The target is the phosphocarrier protein HPr from Microbacteriaceae.

Target sequence: METSEGVDVISAEVIVGSKSGLHARPAAMVVALAGTLDPPVTLRKPDGLAVNARSIVKVLSQNFCYGDLVVVEATGDGAEDSVREMAELVARELEEDDAIVDAIEASD

Starting binder sequence: SNEVDYEALAKRFAKNEERLREFLIVIKEQRKERGYLSDDERELLRRILKYVEENGIGSEKIKKLIIELLNQ

The predicted pose of the binder on its target:
């Protein structure tokens, strides 16, 4: 059953800028930002279904790779800011640290 | 789809130990910050561990980390 009722959807298309895609550290940064955004945002591929950007598992399930087009969407007051902030983050080179391997080996 | 295909995602991680390692560090950090793992994070970890064990892949350190995360 369709539930769309003419709600203004704010969206932006952005290219994934992280060379590793939205995996590991970049995905964690996306999820962290998503948790601070009001209204909340969703992410999707152009032909795909939207997922809640606050869930790292759902973000990872999308398999957003370097150079992929991501559609960032939100509705409600402040959606323009939410979408802009997330799109800017997704477009950045979110460097993973080569020392991540050492962190696993030093885990408490 | 909106539903997570846990089998496909777990297989993808199990076949790429570098990405799995990076993911586990992220999950460990998130648990430390939040104090818990979500149900879908736990389910994904279980599926990864099962796949890794069934196929005899992954380092012992990686498998131990997954088990530790699930037991906390």
């Amino acid at each position: 059953m369709e539930t769309s009722e003419g709600v203004d959807v704010i969206s932006a298309e952005v290219i994934v800028g992280s060379k590793s895609g939205l995996h590991a550290r970049p995905a964690a940064m996306v999820v962290a930002l998503a948790g601070t955004l009001d209204p909340p945002v969703t992410l999707r591929k152009p032909d795909g279904l939207a997922v809640n950007a606050r869930s790292i598992v759902k973000v990872l399930s999308q398999n957003f790779c370097y150079g992929d087009l991501v559609v960032v969407e939100a509705t409600g007051d402040g959606a323009e800011d939410s979408v802009r902030e997330m799109a800017e983050l997704v477009a950045r080179e979110l460097e993973e640290d080569d020392a991540i391997v050492d962190a696993i080996e030093a885990s408490d | 789809s909106n539903e997570v295909d846990y089998e496909a995602l777990a297989k993808r991680f199990a076949k790429n130990e570098e990405r799995l390692r990076e993911f586990l560090i992220v999950i460990k950090e998130q648990r430390k910050e939040r104090g818990y793992l979500s149900d879908d994070e736990r389910e994904l970890l279980r599926r990864i561990l099962k796949y890794v064990e069934e196929n005899g892949i992954g380092s012992e350190k990686i498998k131990k980390l997954i088990i530790e995360l699930l037991n906390q």

All structures and changes in binding described here are computed predictions rather than measurements.

## Variant 1: Glu33Lys

For the Glu33Lys variant, predicted affinity stays about level with the starting design. Position 33, in the binder's second helix, makes no lasting contact with HPr as either glutamate or lysine, which probably explains why reversing its charge matters so little. The starting design remains the current lead.

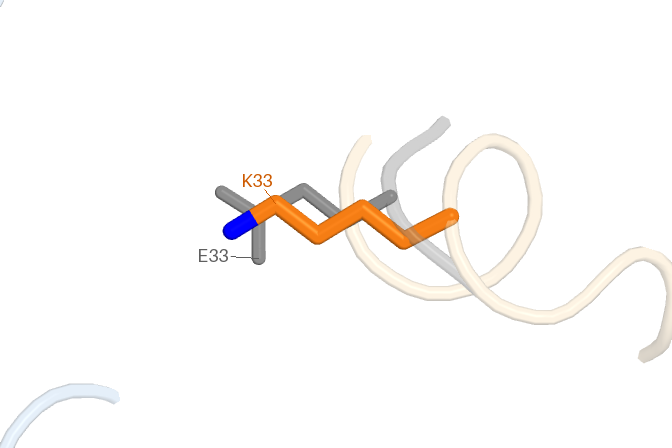
Glu33Lys has no target residue near enough to draw; close-ups show the old side chain in gray, the new in orange and target residues in blue. Throughout, dashed lines are the polar contacts of just the one model drawn; a bond that most other predictions lack is treated as absent in the text.

## Variant 2: Phe13Ile

Phe13Ile brings a large predicted gain in binding. In the binder's first helix, phenylalanine rests against HPr's Leu60, whereas the smaller isoleucine only grazes it. Elsewhere, binder Gln30 gains contact with target Ile56, and binder Ile25 leaves target Ile100. Removing the bulky ring may let the helices settle better, though the contacts alone do not explain so large a gain. This variant becomes the current lead.

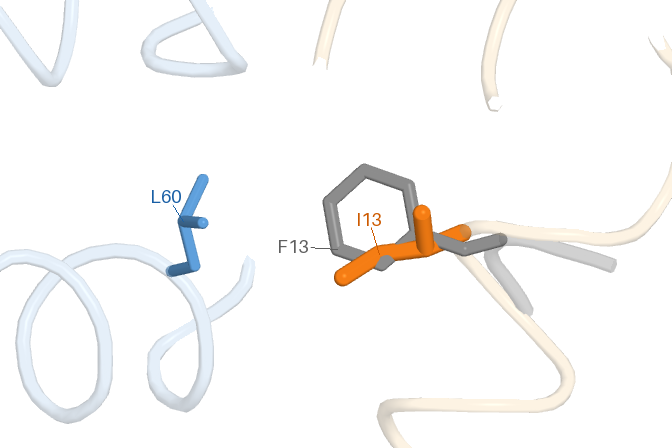
Phe13Ile is shown beside target Leu60.

## Variant 3: Leu9Met and Glu41Tyr

Under Leu9Met and Glu41Tyr together, the interface is expected to become much weaker. In the current lead, Leu9 of the first helix lies against HPr's Leu60 and Ser61, and Glu41 of the third helix meets its Ile56 and Val57. The variant cannot be placed reliably on the target, so its contacts are unknown and neither mutation can be singled out. Both are dropped.

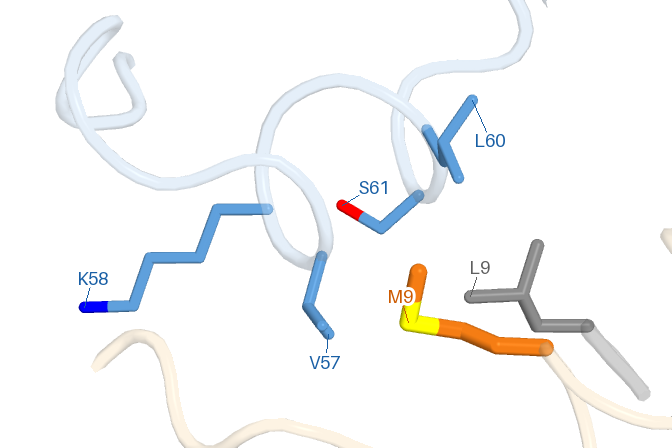
Leu9Met is shown with target Val57, Lys58, Leu60 and Ser61.

## Variant 4: Leu9Tyr

Leu9Tyr is predicted to make a much poorer binder. Tyrosine keeps leucine's contacts with HPr's Leu60 and Ser61 and adds Val57, but the binder shifts. Binder Arg12 leaves target Asn63 and hydrogen-bonds to His23, while binder Phe23 trades target Leu60 for Ala24. The ring may be too large to fit without displacing its neighbours. Leucine stays.

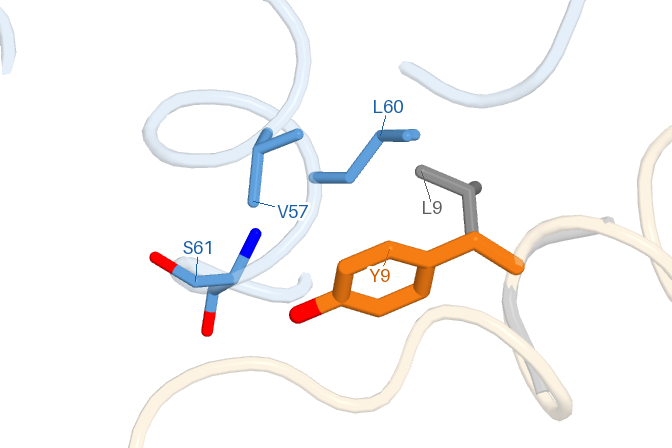
Leu9Tyr is shown with target Val57, Leu60 and Ser61, the old binder laid onto the new pose.

## Variant 5: Val26Ala

With Val26Ala, computed affinity falls far below that of the current lead. From the second helix, valine fits against HPr's Ala24, Arg25 and Ala28, while alanine only brushes Ala28 and Ile56. Small target side chains like these alanines leave room for the binder to fill, and removing two methyl groups probably opens a gap. Valine is retained.

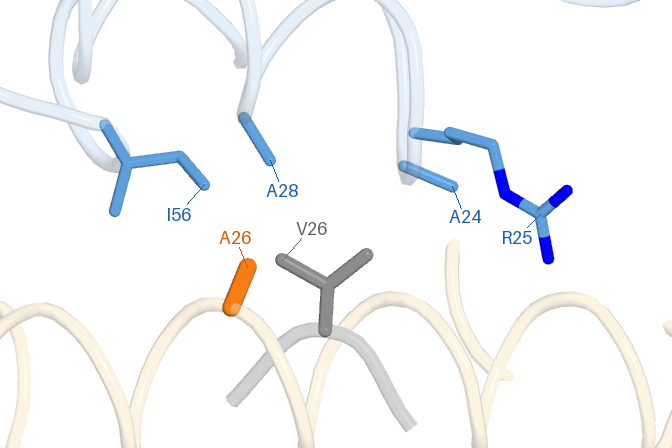
Val26Ala is shown with target Ala24, Arg25, Ala28 and Ile56.

## Variant 6: Arg12Tyr

The modelled consequence of Arg12Tyr is a large loss in binding. Arginine, in the first helix, donates a hydrogen bond to the backbone of HPr's Leu60 and lies along Asn63. Tyrosine gives up both and touches target His23 instead, while binder Val26 moves from target Ala24 and Arg25 to Ile56. A rigid ring seems a poor substitute for a long, flexible, positive side chain here, and the mutation is dropped.

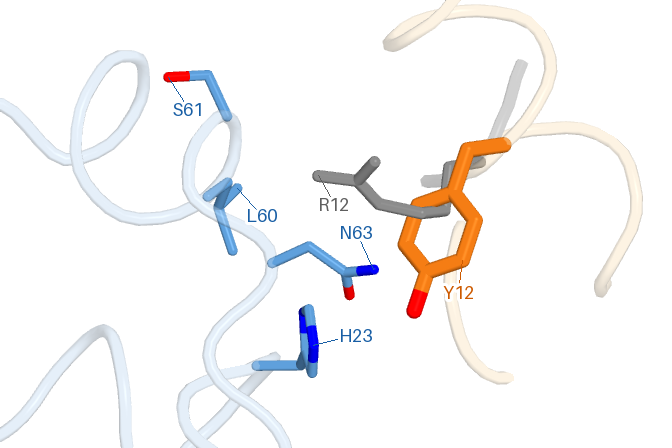
Arg12Tyr is shown with target His23, Leu60, Ser61 and Asn63.

## Variant 7: Glu18Gln and Val26Ile

Glu18Gln with Val26Ile is expected to weaken the interface. Both lie in the second helix, where position 18 has no stable target contact before or after. Isoleucine at 26 keeps HPr's Ala24 and Ala28 but exchanges Arg25 for Ile56. Its extra carbon may fit less neatly, although the charge lost at 18 could also contribute. Neither is carried forward.

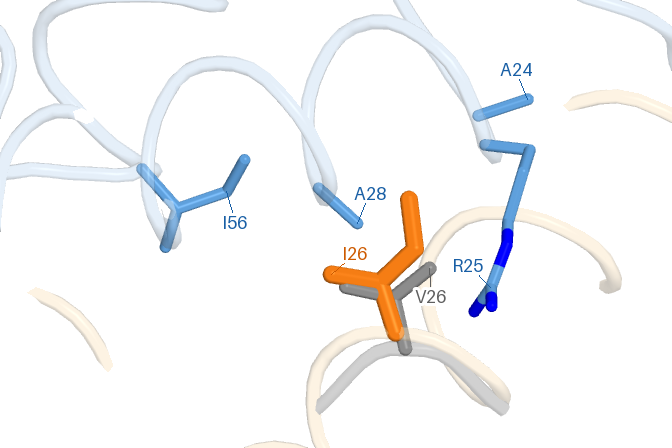
Val26Ile is shown with target Ala24, Arg25, Ala28 and Ile56.

## Variant 8: Arg12His

Arg12His gives what is predicted to be a far weaker binder. Histidine loses arginine's hydrogen bond to the backbone of HPr's Leu60 and scarcely reaches Asn63. Binder Val26 also loses target Arg25. Shorter and mostly uncharged, histidine probably lacks the reach this site needs, so the current lead is unchanged.

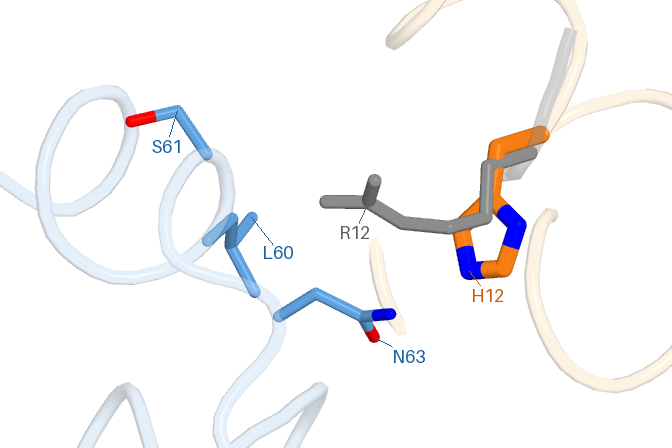
Arg12His is shown with target Leu60, Ser61 and Asn63.

## Variant 9: Leu9Gln

For the Leu9Gln variant, predicted affinity drops sharply. Glutamine still contacts HPr's Leu60 and Ser61 and adds a hydrogen bond to the backbone of Val57, but binder Arg12 loses its own bond to Leu60. Burying an amide means stripping away its water, a cost the new bond may not repay on this largely nonpolar patch. Leucine is kept.

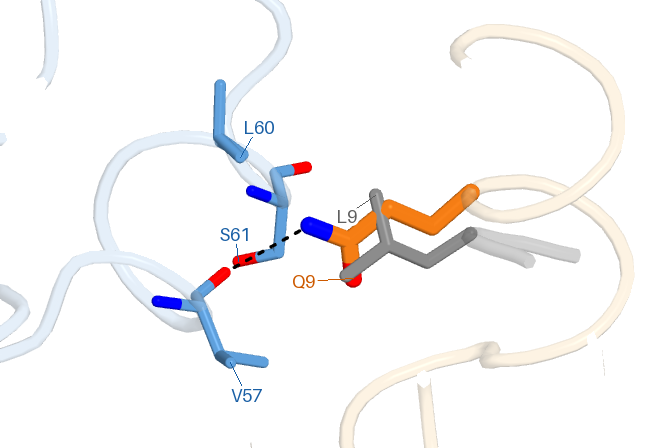
Leu9Gln is shown with target Val57, Leu60 and Ser61.

## Variant 10: Glu41Asp and Lys61Leu

Glu41Asp and Lys61Leu together produce a large computed loss in binding. Aspartate, one carbon shorter than glutamate, almost loses touch with HPr's Ile56 and Val57. In the fourth helix, leucine cannot maintain lysine's salt bridge to target Asp108. Binder Arg34 gains a hydrogen bond to the backbone of target Arg54, apparently without compensating. Either mutation could be responsible, and both are discarded.

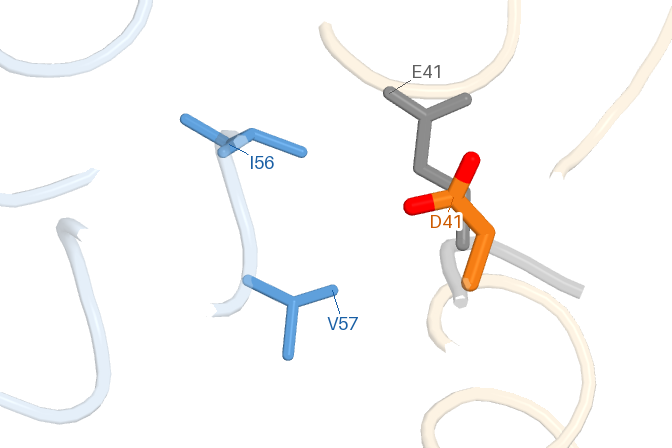
Glu41Asp is shown with target Ile56 and Val57.

## Variant 11: Arg19Gln and Glu41Pro

Under Arg19Gln and Glu41Pro, the modelled interface becomes much weaker. In the second helix, arginine hydrogen-bonds to HPr's His23, whereas glutamine finds no consistent partner. Proline at 41 loses target Ile56 and only skims Val57; lacking a backbone NH, it may also disturb the third helix. The two effects cannot be separated, and the current lead stands.

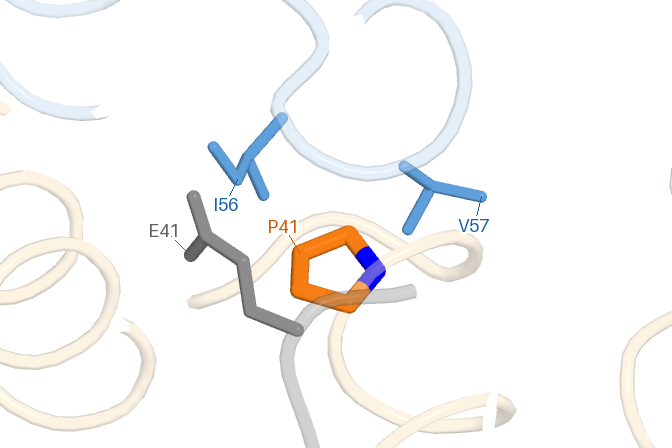
Glu41Pro is shown with target Ile56 and Val57.

## Variant 12: Glu29Lys

Glu29Lys is predicted to bind about as well as the current lead. This second-helix glutamate forms a salt bridge with HPr's Arg25 in the starting design, but has no persistent target contact in the current lead, and neither does lysine. With that pairing already gone, the charge seems to matter little. The mutation is not adopted.

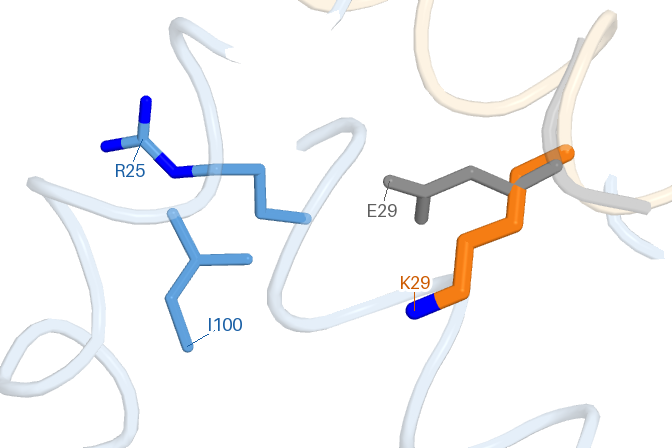
Glu29Lys is shown with target Arg25 and Ile100.

## Variant 13: Arg12Lys and Glu22Arg

With Arg12Lys and Glu22Arg, computed affinity falls steeply. Lysine at 12 lacks the hydrogen bond to HPr's Leu60 and hardly meets Asn63. In the second helix, Glu22 sits near the like-charged target Glu96; arginine removes that repulsion and touches Glu96, but forms no salt bridge. Binder Val26 and Gln30 also lose target Arg25 and Ile56, respectively. Better charge matching is evidently not enough in this pair, which is set aside.

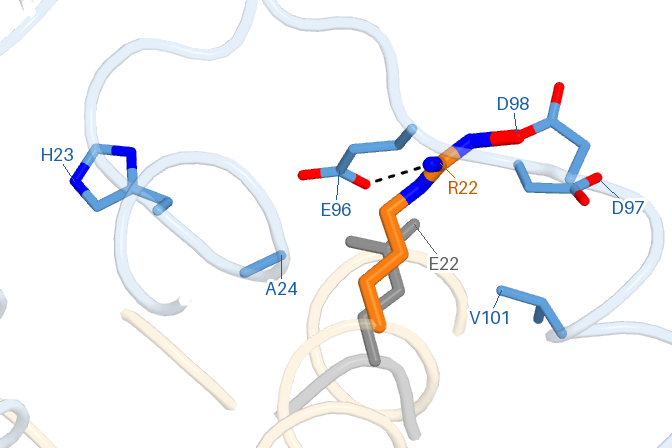
Glu22Arg is shown with nearby target residues, including His23, Ala24 and Glu96.

## Variant 14: Arg12Lys and Val52Phe

Pairing Arg12Lys with Val52Phe yields a predicted gain in binding. Lysine again gives up the bond to HPr's Leu60 and only grazes Asn63, while position 52, in the third helix, has no regular target contact as either residue. The binder shifts: its Glu18 and Glu22 meet target Ala24, its Phe23 moves from target Leu60 to Ile56, and its Val26 leaves target Ala24 and Arg25.

Phenylalanine might act indirectly through the binder's fold, but neither mutation is tested alone. The result does show that Arg12's hydrogen bond is dispensable in this arrangement. Both mutations enter the current lead.

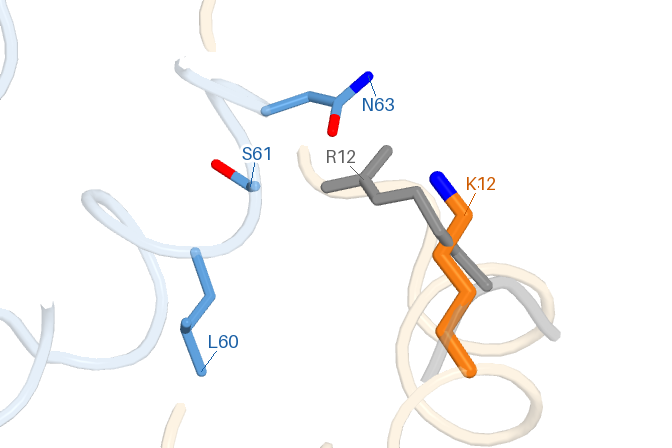
Arg12Lys is shown with target Leu60, Ser61 and Asn63.

## Variant 15: Leu9Ile and Glu41Leu

Leu9Ile with Glu41Leu is expected to leave the interface far weaker. In the current lead, Leu9 still meets HPr's Leu60 and Ser61, and Glu41 touches its Val57. Although both replacements are hydrophobic, no dependable bound arrangement emerges, so contacts cannot explain the loss or assign it to one mutation. Neither is kept.

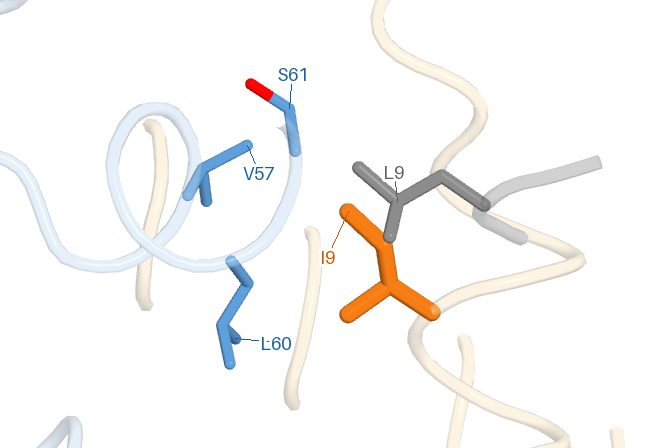
Leu9Ile is shown with target Val57, Leu60 and Ser61.

## Variant 16: Glu22Tyr

Glu22Tyr is predicted to make a better binder. Glutamate touches HPr's Ala24 and Arg25; tyrosine keeps both, extends to Ala28 and hydrogen-bonds to Glu96. The ring probably covers the small alanines more fully, while its hydroxyl can donate a bond to an acid that glutamate would tend to repel. This variant becomes the current lead.

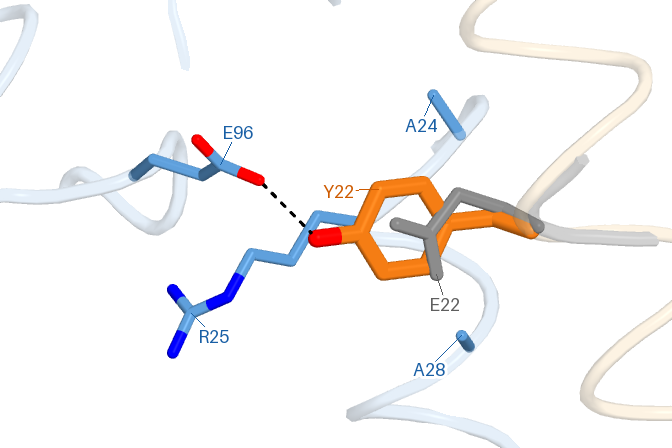
Glu22Tyr is shown with target Ala24, Arg25, Ala28 and Glu96.

## The final design and what HPr asks of a binder

The best design overall carries Arg12Lys, Phe13Ile, Glu22Tyr and Val52Phe. It is predicted to bind far better than the starting design, with a confidently modelled interface.

Final binder sequence: SNEVDYEALAKKIAKNEERLRYFLIVIKEQRKERGYLSDDERELLRRILKYFEENGIGSEKIKKLIIELLNQ

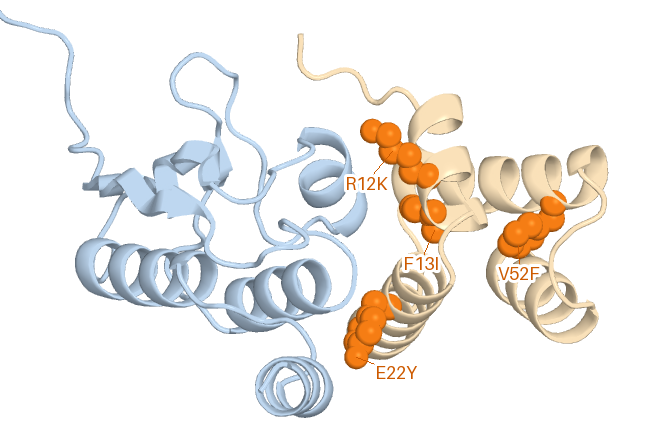
The final complex shows HPr in pale blue and the binder in pale orange, with side chains that differ from the start as orange spheres.

The predictions favor well-fitted nonpolar contact with two parts of HPr. Across target Ile56, Val57, Leu60 and Ser61, the binder uses Val4, Leu9, Phe23, Asp40, Glu41 and Leu44. Position 9 does best with leucine, outperforming both aromatic tyrosine and polar glutamine, while nearby position 13 prefers isoleucine to phenylalanine. Glutamate is the safest choice at 41, though its replacements all come with a second mutation.

Around target Ala24, Arg25 and Ala28, the predictions favor valine at binder position 26 and an aromatic hydrogen-bond donor at 22 that can reach target Glu96. At the edges, binder Arg19 meets target His23 and binder Arg21 forms a salt bridge with Glu96. Position 12 does best with a long, positive side chain, with lysine favored only alongside Phe52.

The changes to avoid, on these predictions, are rings at 12, a bulky or polar residue at 9 and shrinking 26 to alanine. Charge reversals at 29 and 33, which lack lasting target contacts when tested, offer little either way.